Nanobody substitutions at the surface of a peptidase S26 domain-containing protein

The target was a peptidase S26 domain-containing protein from Alphaproteobacteria, possibly a single domain of it. Its binding site combined largely hydrophobic and aromatic strand residues with neighbouring loops, and the binder was a 119-residue nanobody. All structures and binding effects described here were predicted by computation, and none was measured.

Target sequence: MSDPVVIPLSAVASQTVLVPLSSQSIQLDIAQLATGLFMNITLNGTLVMAGVLCQDRTWIVRKSYFGLPGDLVFVDTMGTDDPDYSGLGKRYLLYYQEGQNV

Starting nanobody: EVQLVESGGGLVQPGRSLTLSCAASGFDFILYPLGWYRQAPGKQRELVAAILITPIKYADSVKGRFTISRDNAKNSIYLQMNSLRPEDTALYYCARNNSFANSDRPEYWGQGTQVTVSS

Modelled complex:
Amino acid sequence: MSDPVVIPLSAVASQTVLVPLSSQSIQLDIAQLATGLFMNITLNGTLVMAGVLCQDRTWIVRKSYFGLPGDLVFVDTMGTDDPDYSGLGKRYLLYYQEGQNV
Amino acid sequence: EVQLVESGGGLVQPGRSLTLSCAASGFDFILYPLGWYRQAPGKQRELVAAILITPIKYADSVKGRFTISRDNAKNSIYLQMNSLRPEDTALYYCARNNSFANSDRPEYWGQGTQVTVSS
């Protein structure tokens, strides 16, 4: 299992991040709502997950059948709180781990 | 069950080097910070170095001499100790924290590996 990759994020309430992971085109739409931070995942132009609540140290995809040979996870570097937009990219880091779920 | 197993301790002369290893199991390795702590005779256990993705803290007394590293493929962390001094003599523990906060006590500890630096 390779080292995880940190996906750079901005501390803003809404953002779209386009990043190549495992030789695939991945689009992440990340938005702060009143009830939490939520993510949509688009794999090679096809929306594969929508409205996923982002939680500390909780794998986001958890399945390999979407064709992504890895998974995403937020980690609170200062505690065990779920991520919110103001700490993205600093307190709350988003990891991609190739090989997770495979 | 969380397990942390240290190895690599020994008796060395001042100015020499040692590498400590800690093998971890029983938890999702990349999601938690890990650290090295040490306890000299008659003293309290103190943090030596901590790491999550990259090193996040070193004790002032070891900066520039010790390097913590992490190998996720082997579920292991390492402590490279260079320019060893007699005051580095201690029982060295691997530990898992729940957060980066310096005031948090680790909940999980290894058995320790002894490092002795003397002529």

Numbering runs sequentially along each chain and follows no antibody scheme. In the starting design, which was the first lead, all three binding loops (CDRs) reached the target. In CDR1, Asp28 hydrogen-bonded to target Trp59, Ile30 lay against target Trp59 and Gln97, and Leu31 and Tyr32 met target Arg57. Leu52 and Ile53 in CDR2 rested on target Tyr95, and Phe100 in CDR3 on target Thr77.

The first variant, I30M, replaced the CDR1 isoleucine lying against target Trp59 and Gln97. Predicted binding was reduced. The nanobody could not be placed reliably, leaving no new contacts to interpret.

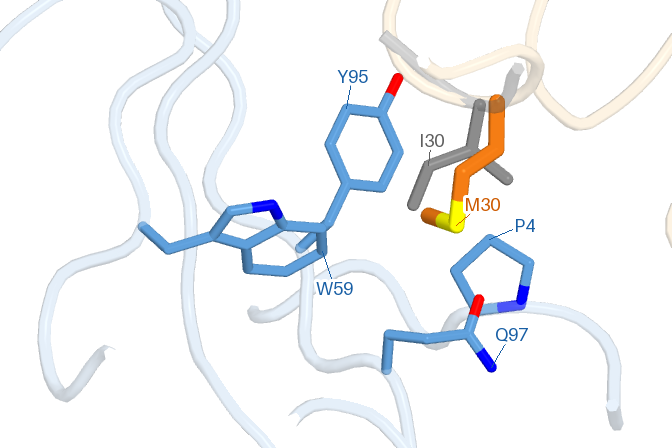
I30M near target Pro4, Trp59, Tyr95 and Gln97, with the old side chain gray, the new one orange and target residues blue. The close-ups each come from a single predicted structure, whose polar contacts are dashed; the text counts only contacts that most of the models share.

I30F put an aromatic ring at the same position beside target Trp59 and Gln97. This also reduced predicted binding and gave no dependable pose. The spot may suit compact, branched isoleucine better than a longer or bulkier side chain.

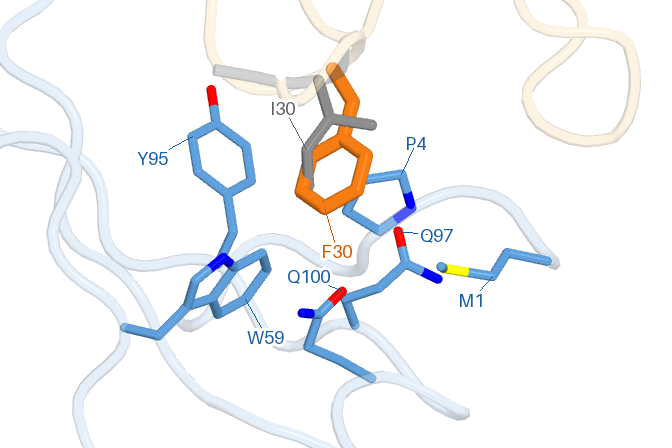
I30F with target residues including Pro4, Trp59, Tyr95 and Gln97.

In CDR3, S99Q lengthened a serine that only grazed target Met78 and Gly79. Predicted binding was reduced relative to the start. The complex was too uncertain to show why, though glutamine may need more room than this loop allows.

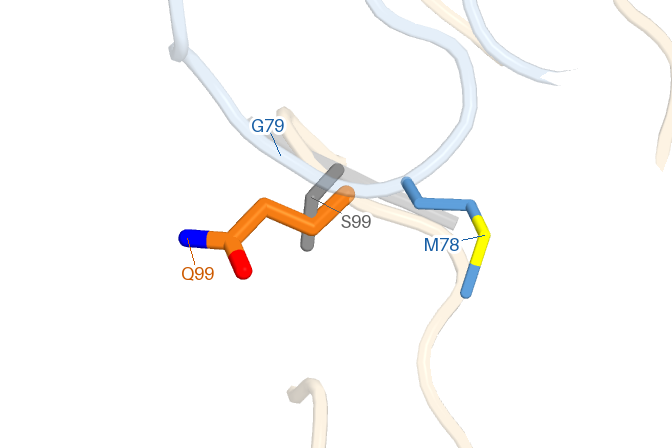
S99Q beside target Met78 and Gly79.

Y32W enlarged the CDR1 aromatic residue resting on target Arg57. Predicted binding improved, and the variant became the current lead. Trp32 kept that contact and also reached target Thr80, plausibly because its broader ring could span both. Elsewhere, binder Leu31 gained contact with target Trp59, and binder Phe100 formed a backbone-to-backbone hydrogen bond with target Thr77.

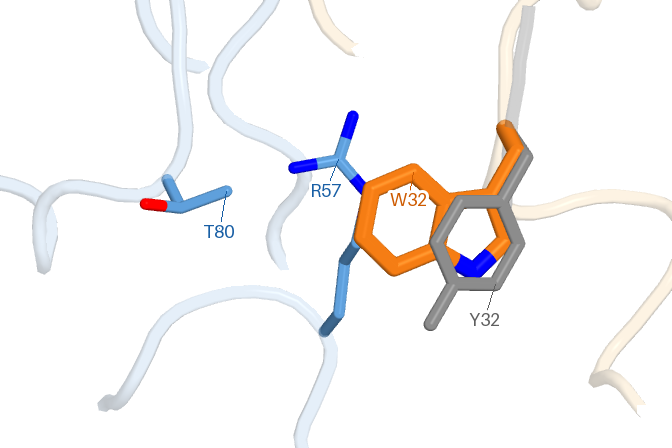
Y32W with target Arg57 and Thr80.

A101V changed a CDR3 alanine whose backbone hydrogen-bonded to that of target Thr77. Predicted binding was greatly improved, and the substitution joined Y32W in the current lead. Val101 retained the bond and added packing against target Met78. Its extra methyl groups probably supplied a hydrophobic contact without disturbing the backbone pairing.

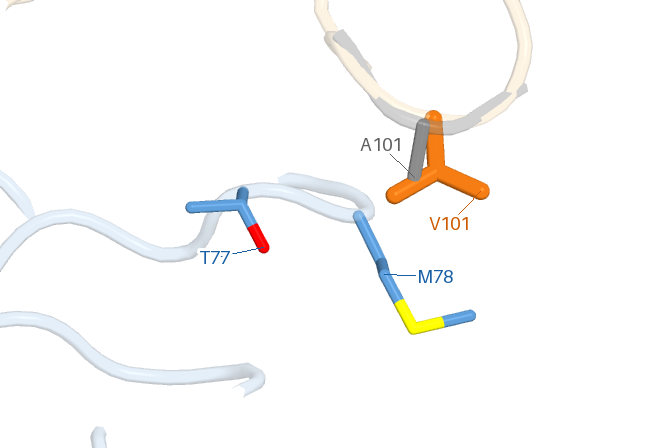
A101V with target Thr77 and Met78.

I53W replaced a CDR2 isoleucine that now touched target Pro4 and Tyr95. The result was a large reduction in predicted binding. Trp53 kept both partners and hydrogen-bonded to Tyr95, and CDR3 gained contacts too. However, binder Leu52 lost target Val75 and Thr77, and binder Thr54 lost target Val6, suggesting that the large ring cost its neighbours more than it contributed.

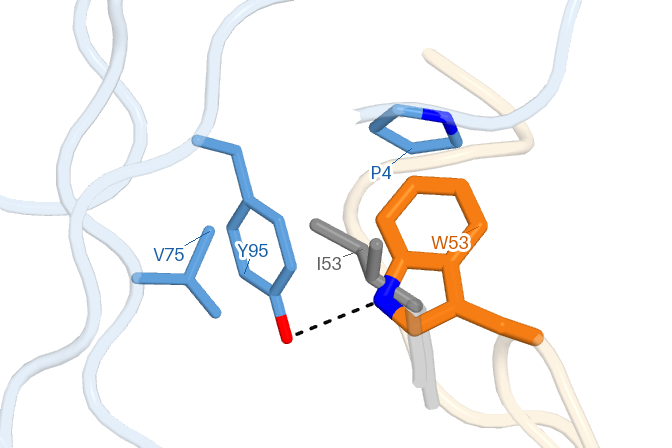
I53W among target Pro4, Val75 and Tyr95.

I30F was then tried in the current lead, where Ile30 still met target Trp59 and Gln97. Predicted binding was sharply reduced, and no reliable pose emerged. The substitutions at binder positions 32 and 101 had apparently done nothing to accommodate a ring here.

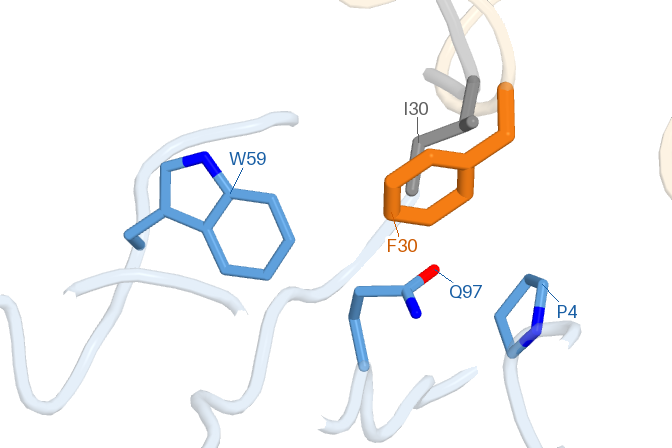
I30F near target Pro4, Trp59 and Gln97.

N98D introduced a negative charge at a CDR3 asparagine that lightly brushed target Arg57, Asp76, Met78 and Gly79. It reduced predicted binding. Asp98 only skimmed target Gly79 and Thr80, and CDR2 lost packing, although binder Asn72 gained a hydrogen bond to target Asp3. Repulsion from target Asp76 is one possible cause.

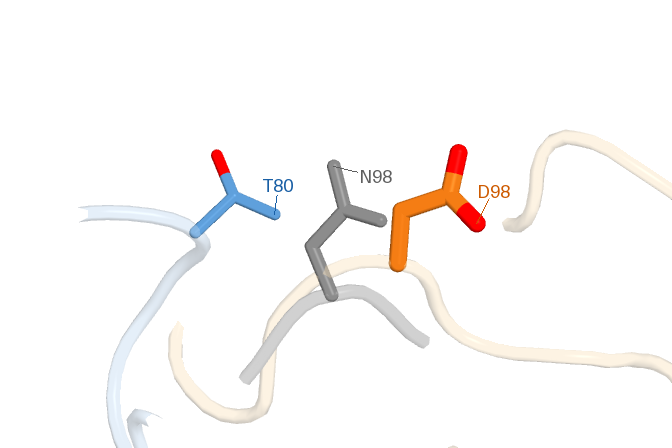
N98D beside target Thr80.

L52Y exchanged the CDR2 leucine seated against target Val75 and Thr77. Predicted binding was reduced. Tyr52 lay on target Tyr95 instead, and although binder Ile53 and Phe100 gained contacts, Val101 lost its bond to target Thr77 and its packing with Met78. The larger ring may have unsettled the neighbouring CDR3.

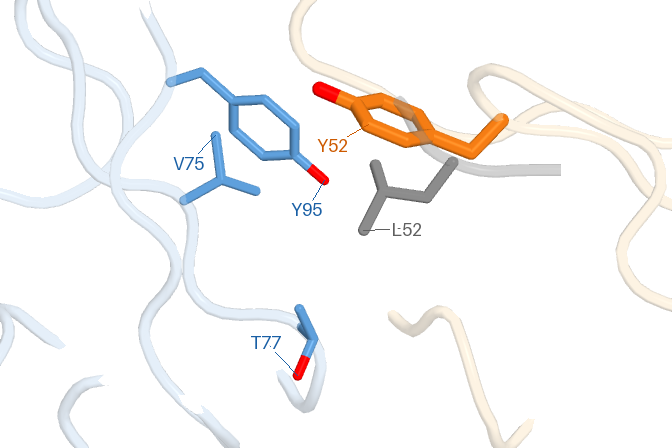
L52Y with target Val75, Thr77 and Tyr95.

T54S removed a methyl group from the CDR2 threonine touching target Val6. Compared with the current lead, predicted binding was reduced. The nanobody adopted a different pose, with Ser54 making backbone hydrogen bonds to target Arg57 and Trp59. Threonine's branched shape may have favored the earlier arrangement, but so broad a change obscured the cause.

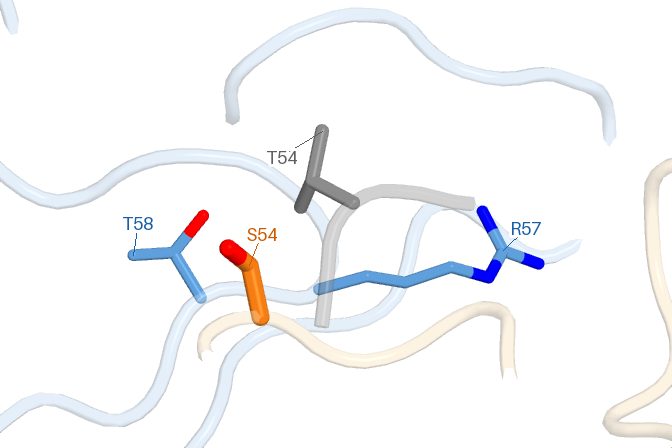
T54S near target Arg57 and Thr58, with the old binder laid onto the new pose.

T54F swapped the same threonine, and its contact with target Val6, for a phenylalanine. Here predicted binding was greatly reduced. Phe54 found no lasting partner, binder Leu52 lost target Val75, and binder Val101 lost its backbone bond to target Thr77. Together with the serine variant, this suggested a preference for threonine's size and shape.

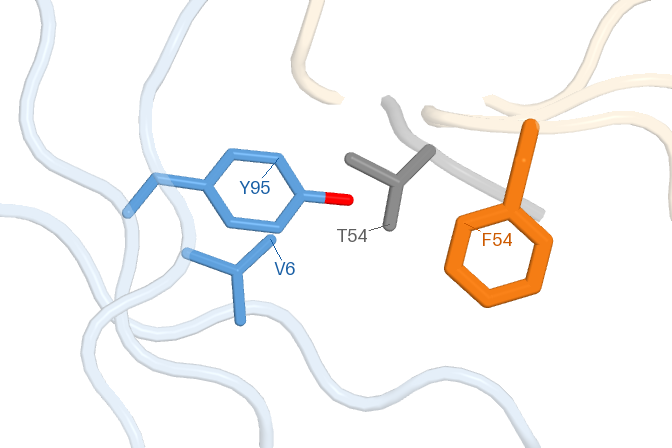
T54F with target Val6 and Tyr95.

D28L placed a hydrophobic side chain where the CDR1 aspartate hydrogen-bonded to target Trp59. A large reduction in predicted binding followed. Leu28 made no consistent contact, and binder Ile30 lost target Trp59 and Gln97. Leucine's side chain cannot accept a hydrogen bond, and that bond probably helped to position this stretch of CDR1.

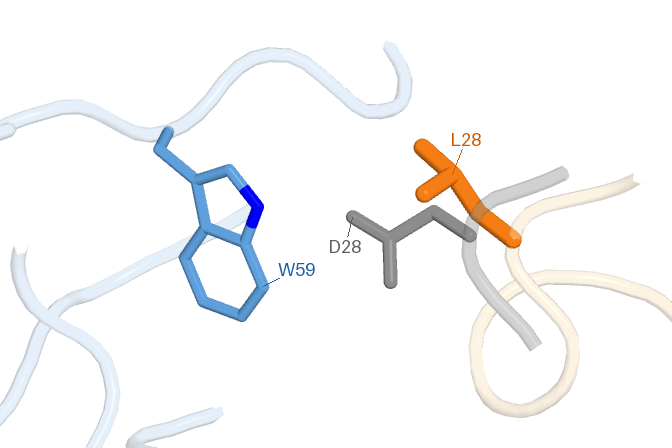
D28L beside target Trp59.

V101K altered the valine that paired with the backbone of target Thr77 and leaned on target Met78. Predicted binding was strongly reduced, and the nanobody's placement became uncertain. A long, charged lysine was probably a poor match for a spot where valine had outperformed the smaller alanine through nonpolar packing.

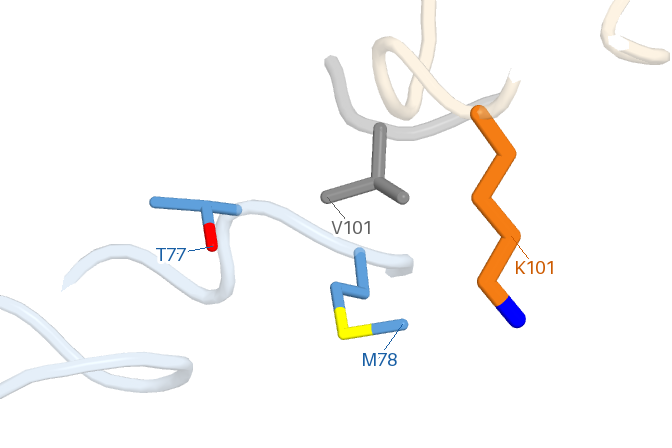
V101K with target Thr77 and Met78.

P55L replaced a CDR2 proline that scarcely reached target Tyr95. It improved predicted binding and was carried into the current lead alongside Y32W and A101V. Leu55 packed against target Leu93, while binder Thr54 left target Val6 and hydrogen-bonded to target Tyr95. Binder Ile30 also moved from target Trp59 and Gln97 to Pro4. Both the new hydrophobic contact and release from proline's backbone constraint may have helped.

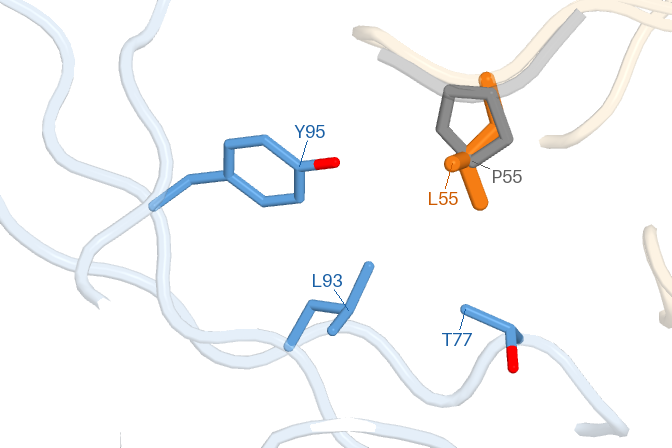
P55L near target Thr77, Leu93 and Tyr95.

P33Y changed a CDR1 proline in marginal contact with target Arg57. Predicted binding was greatly reduced. Tyr33 did not engage the target steadily, binder Thr54 lost its packing on target Tyr95, and binder Val101 lost its bond and packing with target Thr77. The proline may have mattered mainly by shaping the binding loops.

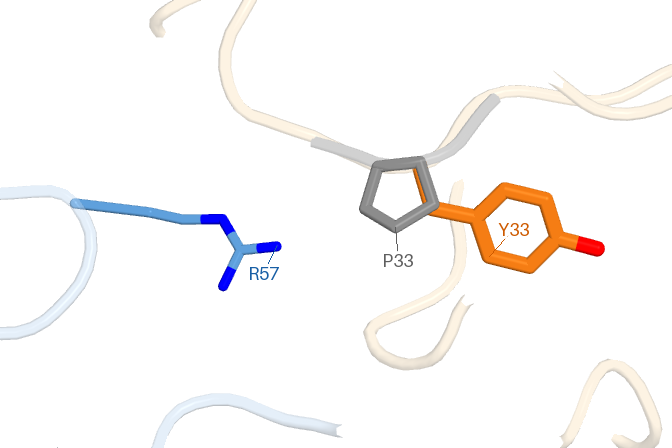
P33Y beside target Arg57.

L55D put a carboxylate in place of the leucine touching target Leu93. This sharply reduced predicted binding. The pose shifted, Asp55 had no stable partner, and binder Thr54 and Ile30 lost target Tyr95 and Pro4, respectively. A charged group was probably ill suited to this nonpolar contact.

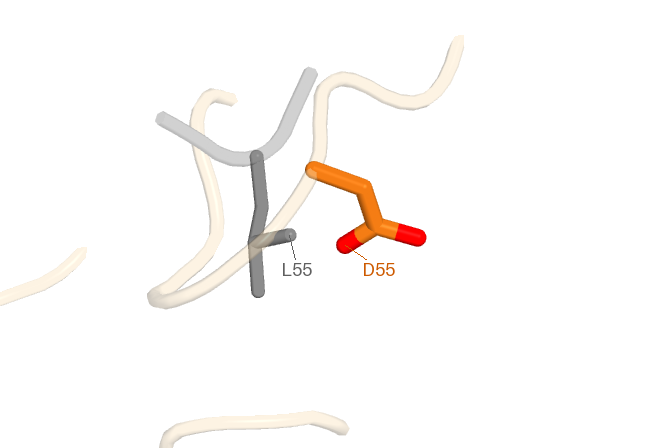
L55D, with the old binder laid onto the new pose and no target residue close enough to draw.

L55W substituted a large aromatic ring for that same leucine next to target Leu93. Predicted binding was again greatly reduced. Trp55 touched target Leu93 and Thr77, but binder Thr54 lost its hold on target Tyr95, and binder Val101 no longer packed against Thr77. Hydrophobicity alone seemed insufficient, since the side chain also had to leave room for its neighbours.

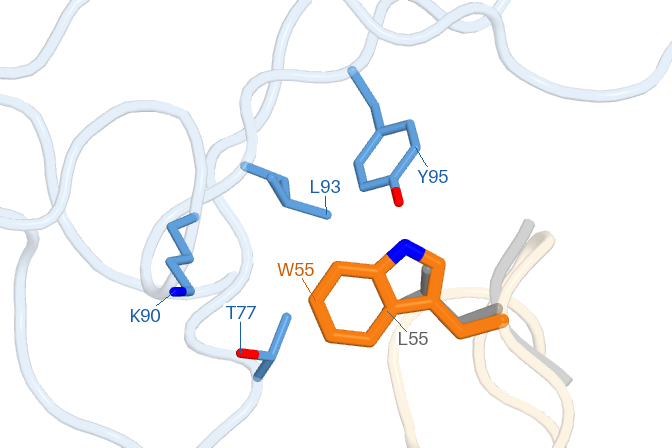
L55W among target Thr77, Lys90, Leu93 and Tyr95.

The best design overall carried Y32W, A101V and P55L. Its predicted binding was greatly improved over the start, and its interface was modelled with confidence.

Final nanobody: EVQLVESGGGLVQPGRSLTLSCAASGFDFILWPLGWYRQAPGKQRELVAAILITLIKYADSVKGRFTISRDNAKNSIYLQMNSLRPEDTALYYCARNNSFVNSDRPEYWGQGTQVTVSS

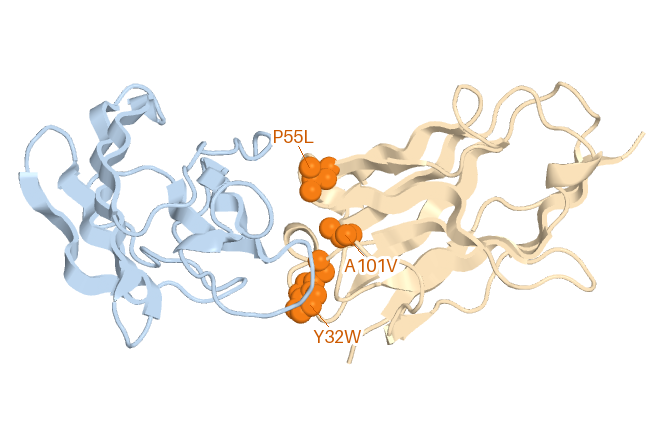
The whole final complex, with the target pale blue, the binder pale orange and side chains that differ from the start as orange spheres.

Against this target, the predictions favored an interface shared among all three CDRs. In CDR1, they favored a hydrogen-bond acceptor, Asp28, facing target Trp59, and a broad aromatic, Trp32, across target Arg57 and Thr80. Binder Leu31 lay against target Arg57, Trp59 and Val73, and isoleucine was preferred to methionine or phenylalanine at position 30. In CDR2, medium-sized aliphatic residues at 52, 53 and 55 covered target Pro4, Val75, Thr77, Leu93 and Tyr95, with binder Thr54 hydrogen-bonding to that tyrosine. In CDR3, the favored arrangement paired the backbones of Phe100 and Val101 with target Thr77 and set the compact, hydrophobic valine against target Met78.

The predictions disfavored aromatic rings at binder positions 30, 33 and 52 through 55, aspartate at 55 or 98, and lysine at 101, as well as leucine at 28, serine at 54 and glutamine at 99. Above all, they favored side chains that added packing while preserving the CDR2 contacts with the target's strands and the CDR3 backbone pairing with target Thr77.